The target was a gene transfer agent family protein from the Rhizobium/Agrobacterium group, or possibly one domain of it: MTPPKSLGEVTLPFGDGEYTFNLTWELACSWERDNGRSLFSTFNQMVQARAAMLIDIRSILHLGLVGGGMTPIEATSKVKTWVENRPIAESMPTVLTVVESFLFGTDKDVDTADG

The starting binder was a nanobody, numbered here sequentially along its chain: QVQLVESGGGLVQAGGSLRLSCAASGRTSSLHLMGWFRQAQGKEREFVATISLVIDFTYYTNSVKGRFTISRDDATNTVYLQMNSLKPEDTAIYYCAAAGRLNVFNPEQQSAYNYWGQGTQVTVSS

Co-folded model of the target and the binder:
Amino acid sequence: MTPPKSLGEVTLPFGDGEYTFNLTWELACSWERDNGRSLFSTFNQMVQARAAMLIDIRSILHLGLVGGGMTPIEATSKVKTWVENRPIAESMPTVLTVVESFLFGTDKDVDTADG
Amino acid sequence: QVQLVESGGGLVQAGGSLRLSCAASGRTSSLHLMGWFRQAQGKEREFVATISLVIDFTYYTNSVKGRFTISRDDATNTVYLQMNSLKPEDTAIYYCAAAGRLNVFNPEQQSAYNYWGQGTQVTVSS
């Protein structure tokens, strides 16, 4: 048997390619401390409103890229290019998937078992 | 690896009510979203309603708001569609659908759903 390798690791189209996002436990806790808000509650609001604070979109995607292995400097550059300098609606599905993957996990067995 | 079975369809007079059920089996722990589409004869399959299995989220097409209610029973992995104040234009085959992601920006699109049931006929007479 093989345990899950990562709680919320996900590879998604983003900007000019595919990137690995991994909003780890430590990064999620850091996000909550920096923002003074629950990540889970924030996710619920994003789902209900189909919208998010701009700062949340940016900070979550930045942290996800860092957790996925990107350096903080590189992540800042990617987020500037592909989030801040693009229509923000392009980032909404990505940010929701990153948080969804952390909160509820990923089940790559479902994708491979049905494929 | 997920199977969906609809039940509860039938013939009902305008103004009446029906409750559709969709029971999920198999690897149901991976499901995040379940919902209903319908297809009237000669028309494209259209979205009706969806409910999240992991958070408090529901979404309805405008023509059914206030008349239809989607709900879930986590113990039995069953989703219900309570259809009240039925109209002849509600006549259709109703399909249950499920997905492993919430897809909240496009919950009305068929491509958001990975699994589909066989459908159950609802006929609303004048």

Every structure and binding effect that follows was predicted by computation, and none was measured.

The first design, S30R/L102F, was predicted to be harmful relative to the starting nanobody. It put a long, charged side chain in CDR1 and an aromatic ring in CDR3. Neither nanobody could be placed on the target with confidence, so contacts could not explain the result.

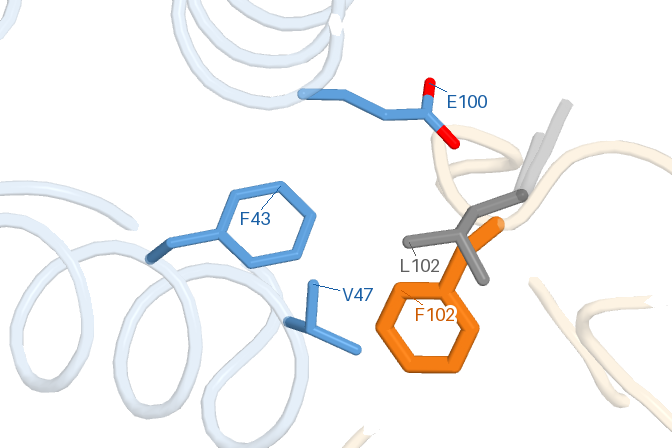
L102F is shown near the target's F43, V47 and E100, with the old side chain in gray, the new one in orange and target residues in blue. Dashes in these pictures mark polar contacts in a single prediction; the text follows the consensus of the predictions, so the two can differ.

With V54I/I55D, predicted affinity decreased. These changes enlarged one hydrophobic CDR2 residue and turned its neighbor into an acid, but again there was no dependable pose to interpret.

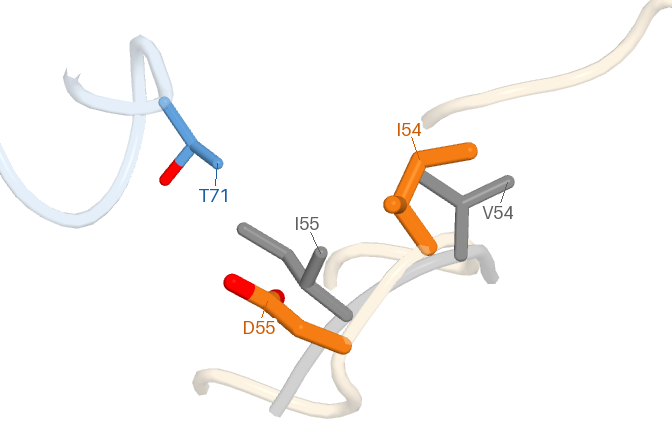
V54I/I55D is shown with the target's T71, the old binder laid onto the new pose.

V54Y alone was predicted to destabilize the complex. A bulky aromatic side chain at this CDR2 position left the binding mode as uncertain as before.

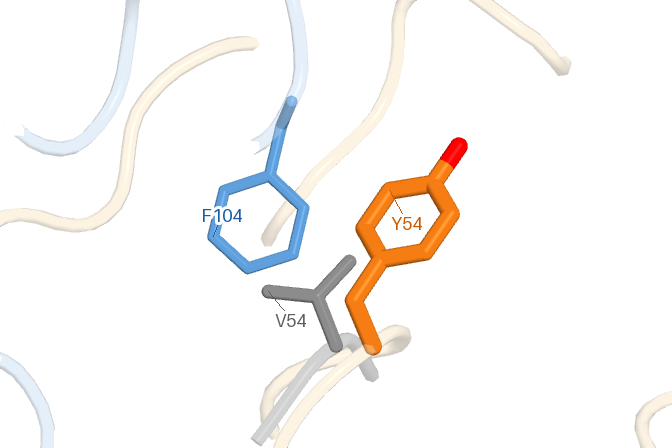
V54Y is shown beside the target's F104.

In CDR3, R101Q/F105P was predicted to be harmful. The pair removed a positive charge and traded a ring for a backbone-constraining proline. With no reliable placement, the cause stayed unknown, and the starting nanobody remained the incumbent.

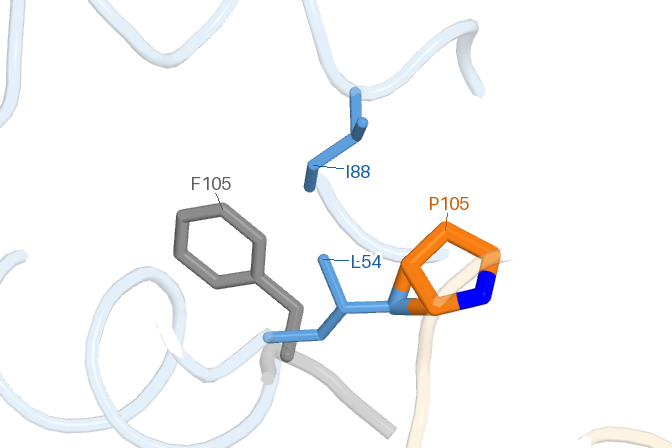
F105P is shown with the target's L54 and I88, the old binder laid onto the new pose.

Next came I55V, and predicted affinity increased. Shortening this CDR2 side chain by one carbon gave a credible pose, in which V55 rested against the target's F43 and F104. Valine suits such an aromatic, water-avoiding surface, although without an earlier pose it was unclear why isoleucine had fared worse. This design became the incumbent.

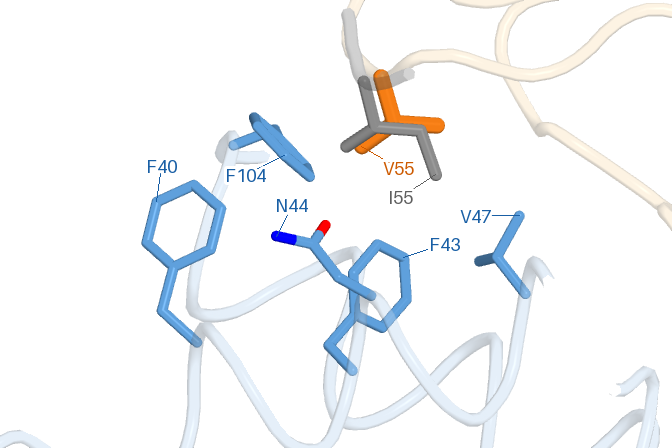
I55V is shown among the target's F40, F43, N44, V47 and F104.

V54D was predicted to destabilize the complex severely. In the incumbent, V54 of CDR2 lay against the target's F104; with aspartate, no clear pose remained. A carboxylate is costly to bury against a phenyl ring, and the target's nearby E100 may also have repelled it.

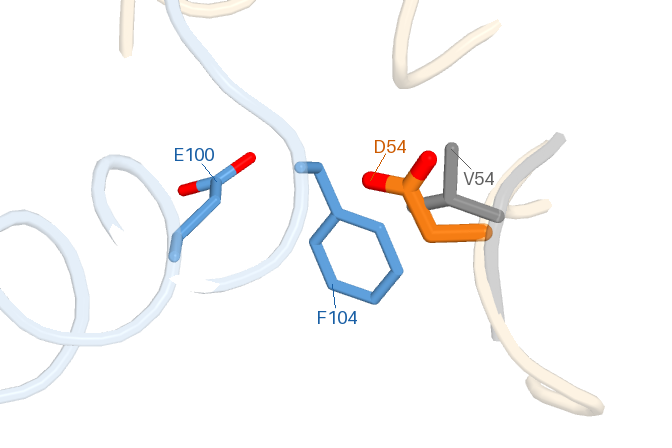
V54D is shown with the target's E100 and F104, the variant laid onto the earlier design's pose.

For F57I/F105N, predicted affinity decreased sharply. The binder's F57, in CDR2, had touched the target's V47. Its F105, in CDR3, had nestled among the target's R50, M92, P93 and L96, with a backbone hydrogen bond to R50. The variant lost its defined pose. A small, polar asparagine would plausibly fill that largely hydrophobic site poorly, but both rings were removed together, so neither could be singled out.

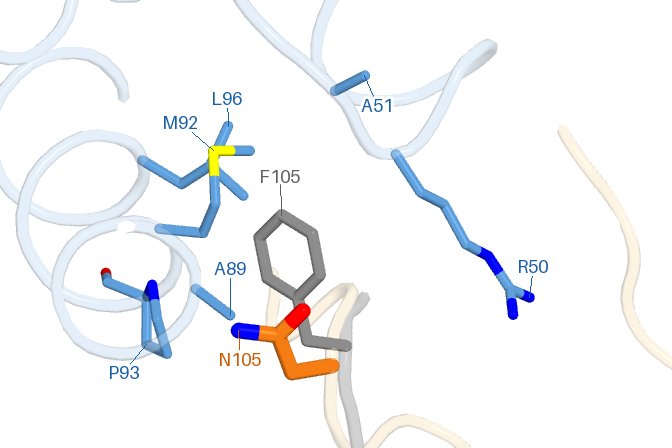
F105N is shown with the target's R50, A51, A89, M92, P93 and L96.

V54I/L102S was predicted to stabilize the complex greatly. Isoleucine at binder position 54 kept the contact with the target's F104 and also reached F43. In CDR3, L102 had leaned on the target's F43 and E100 and made a backbone hydrogen bond to E100. Serine gave up the packing, kept that bond and added one from its side chain, a natural match for a carboxylate.

Nearby, the binder's V55 left the target's F104 and gained N44 and Q48, while the binder's F57 picked up the target's R50. Either change may have contributed, and both went into the new incumbent.

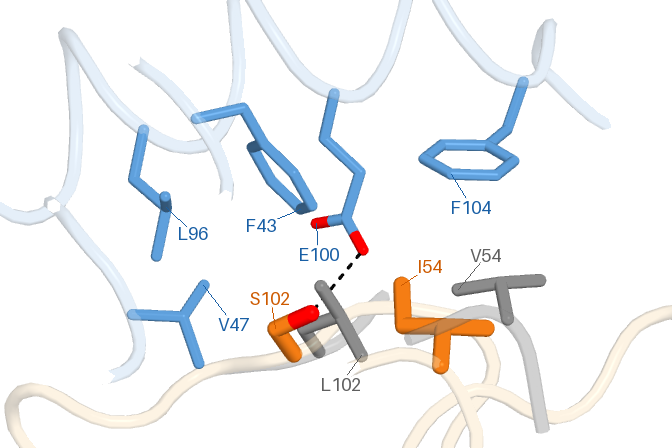
V54I/L102S is shown with the target's F43, V47, L96, E100 and F104.

Y59Q/N103Y/F105Y was predicted to be very harmful. Y59 of CDR2 had lain against the target's R50, N103 of CDR3 had only grazed the target's L96, and the binder's F105 had occupied its hydrophobic site. Afterward, the nanobody could not be positioned reliably. Losing a ring beside the arginine, adding bulk at 103 or burying a hydroxyl at 105 could each have been responsible.

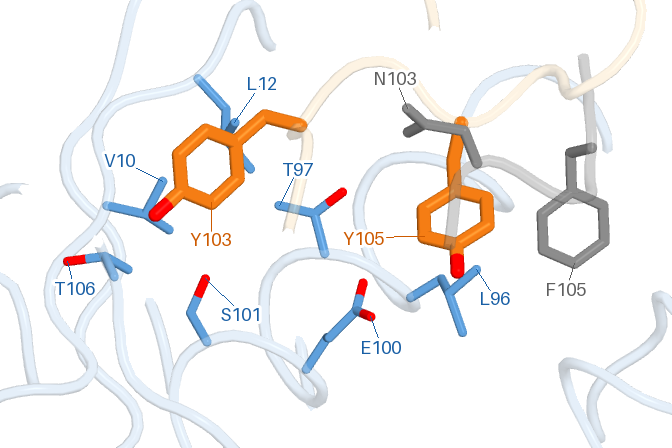
N103Y and F105Y are shown with the target's V10, L12, L96, T97, E100, S101 and T106, the variant laid onto the earlier design's pose.

H32K/S102L brought a steep decrease in predicted affinity. H32, in CDR1, had hydrogen-bonded to the target's E100 and touched both E100 and F104, while the binder's S102 bonded to the same glutamate. The pose became uncertain. Leucine cannot make serine's side-chain bond, and lysine, despite its complementary charge, may have fitted less well than the histidine ring.

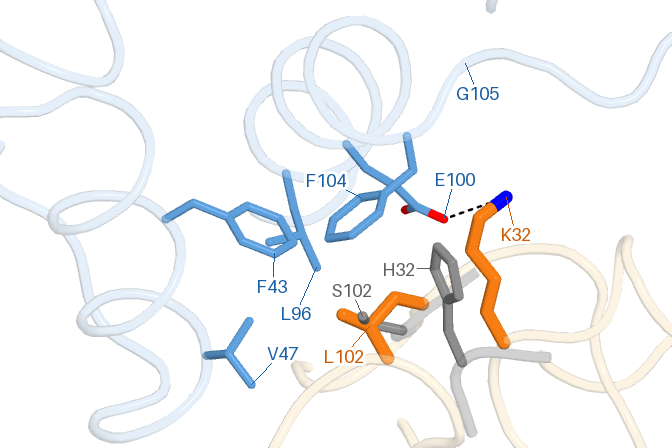
H32K/S102L is shown with the target's F43, V47, L96, E100, F104 and G105.

Two CDR2 changes, I54L/F57T, were predicted to destabilize the complex. Leucine kept the target's F104 but exchanged F43 for E100, and the smaller threonine kept the target's V47 but lost R50. The pose shifted, separating the binder's V55 from the target's N44 and V47 and its H32 from F104. V55 regained the target's F104, and the binder's Y59 and R101 found hydrogen bonds to the target backbone, but these apparently did not compensate.

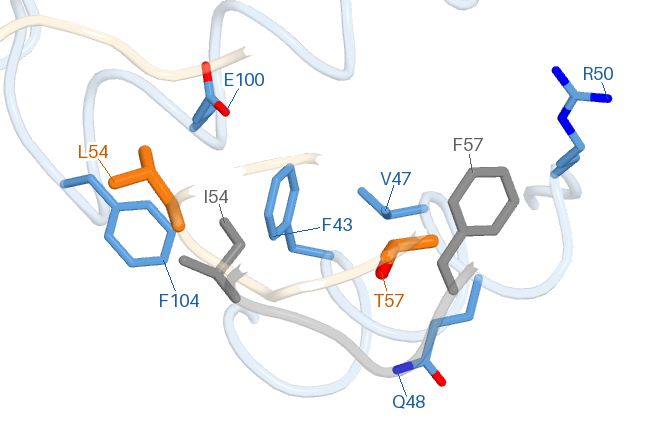
I54L/F57T is shown with the target's F43, V47, Q48, R50, E100 and F104.

G100R/P107L, both in CDR3, was predicted to be helpful. Glycine had made no lasting contact, whereas arginine reached the target's D107 and formed a salt bridge. Leucine, like the proline before it, only brushed the target's R50. Elsewhere, the binder's F57 gained the target's Q48, and its Y59 and R101 hydrogen-bonded to the target's R50 and S101, respectively. The charge pairing was an appealing explanation, though removing a glycine and a proline could also have reshaped the loop. This became the incumbent.

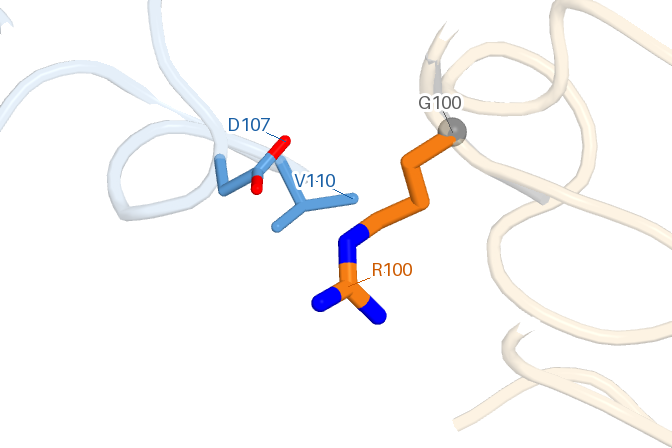
G100R is shown with the target's D107 and V110.

H32L/R101T/F105D was predicted to destabilize the complex badly. It removed the side chains that hydrogen-bonded to the target's E100 and S101, and put an acid where phenylalanine had contacted the target's R50, A51, M92, P93 and L96. No trustworthy pose survived. Charge in that mostly nonpolar site was probably costly, though it was not tested alone.

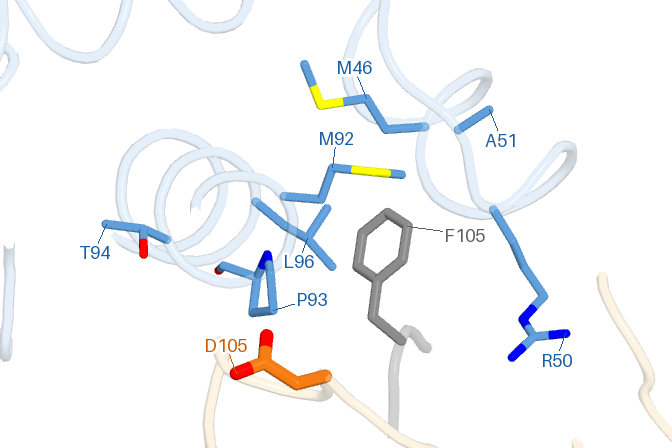
F105D is shown with the target's M46, R50, A51, M92, P93, T94 and L96, the variant laid onto the earlier design's pose.

Predicted affinity decreased with I54K/L107T. Lysine still touched the target's F104 but lost F43, and threonine lost leucine's faint contact with the target's R50. The binder's V55 and F105 also let go of the target's Q48 and A51, respectively. The result was consistent with the target's aromatic patch preferring an uncharged, branched side chain.

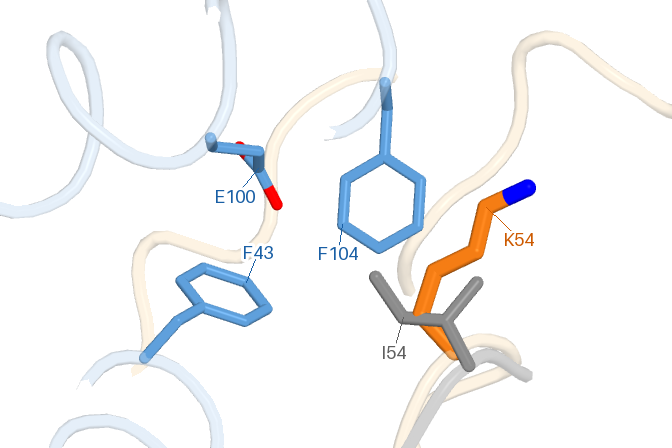
I54K is shown with the target's F43, E100 and F104.

I54V/N103L was predicted to be strongly harmful. Valine still touched the target's F43 and F104, while leucine lost asparagine's marginal contact with the target's L96. The binder's V55 lost the target's Q48, and its R101 lost the bond to the target's S101. These modest differences did not readily explain so large an effect.

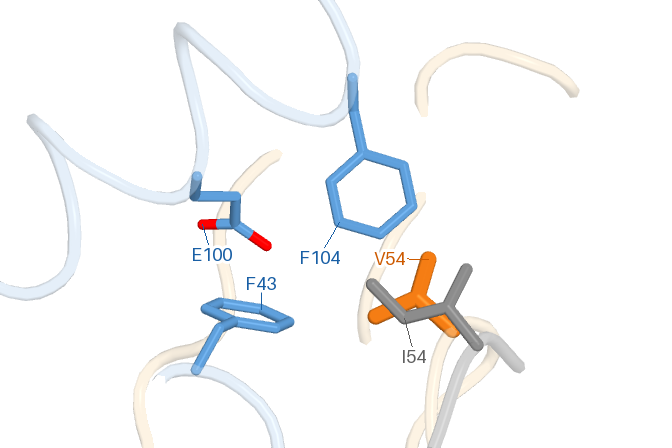
I54V is shown with the target's F43, E100 and F104.

With H32R/N106Y/A112V, predicted affinity increased. Arginine replaced histidine's hydrogen bond to the target's E100 with a salt bridge, though it did not retain the F104 contact. In CDR3, N106 had made no steady contact, whereas tyrosine lay on the target's P93 and hydrogen-bonded to the backbone of A89. Position 112, also in CDR3, stayed clear of the target with either residue.

The binder's F105 traded packing against the target's R50 and A51 for contact with A89 and a backbone bond to R50. Its L107 settled against R50, while its R101 lost the bond to the target's S101. The arginine and tyrosine were the likeliest contributors, and all three changes entered the incumbent.

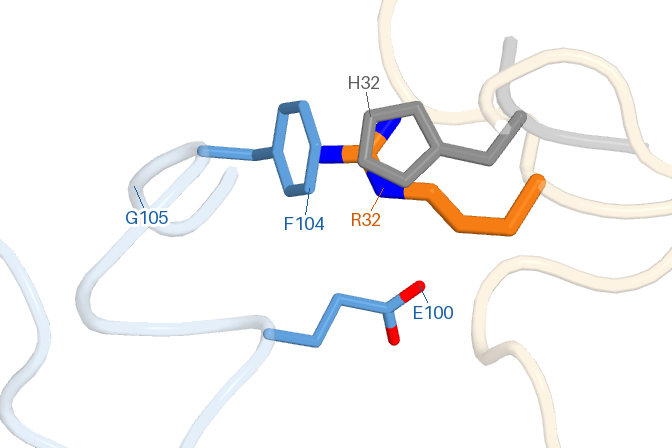
H32R is shown with the target's E100, F104 and G105.

S29T/R32L/R100V was predicted to destabilize the complex substantially. Position 29, in CDR1, made no persistent contact before or after. Leucine at 32 still touched the target's E100 but could not form the salt bridge. The binder's R100, which by then lay against the target's V110, became a valine touching the target's K108. The binder's F105 and Y106 also lost their hydrogen bonds to the target's R50 and A89, despite some new packing by F105. Removing two positive charges beside an acidic surface probably contributed.

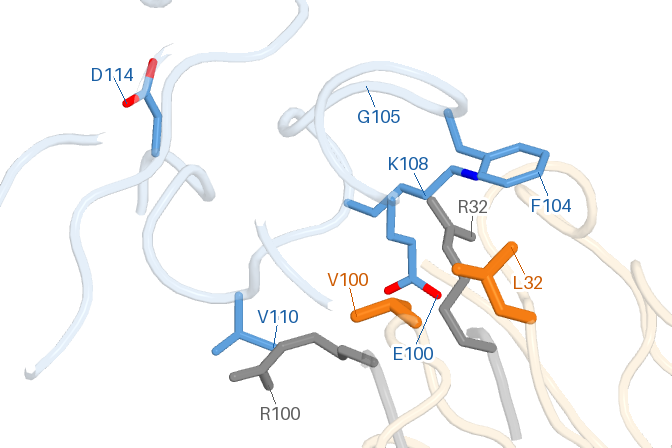
R32L and R100V are shown with the target's E100, F104, G105, K108, V110 and D114.

The best design overall therefore carried H32R/I55V/V54I/G100R/L102S/N106Y/P107L/A112V. It had a confidently modelled interface, and its predicted affinity was far above that of the starting nanobody.

Its sequence was: QVQLVESGGGLVQAGGSLRLSCAASGRTSSLRLMGWFRQAQGKEREFVATISLIVDFTYYTNSVKGRFTISRDDATNTVYLQMNSLKPEDTAIYYCAAARRSNVFYLEQQSVYNYWGQGTQVTVSS

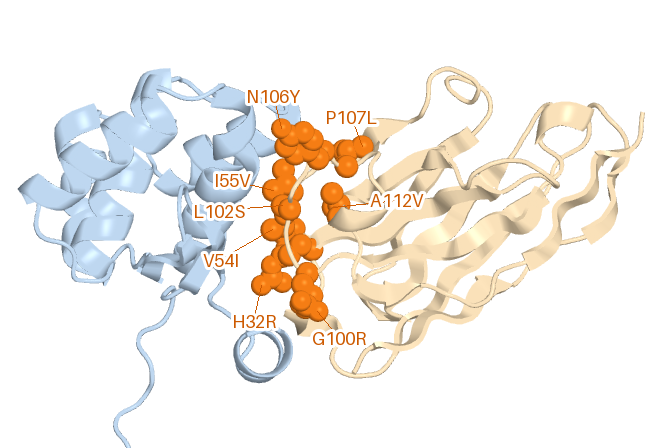
The whole final complex is shown with the target in pale blue, the binder in pale orange and the side chains that differ from the start as orange spheres.

What, then, did the predictions favor against this target? In CDR2, they favored compact, branched hydrophobic residues, with I54 against the target's F43 and F104, and V55 against its F43, N44, V47 and Q48. Beside them, the binder's aromatic F57 and Y59 covered the target's V47, Q48 and R50. In CDR3, V104 and L107 also lay against the target's R50, while the rings of F105 and Y106 covered the target's patch at A89, M92 and P93.

The target's E100 was best served by polar partners, a salt bridge from the binder's R32 and hydrogen bonds from its small S102. Arginines also suited the target's acidic end, where the binder's R27 paired with D109 and its R100 lay against V110.

The predictions argued against charge at binder position 54, against replacing the rings at 57, 59 and 105, and against leucine in place of the polar residues at 32, 102 and 103. Most of these preferences came from combined changes; only the gain from I55V and the losses from V54Y and V54D were predicted for a single change alone.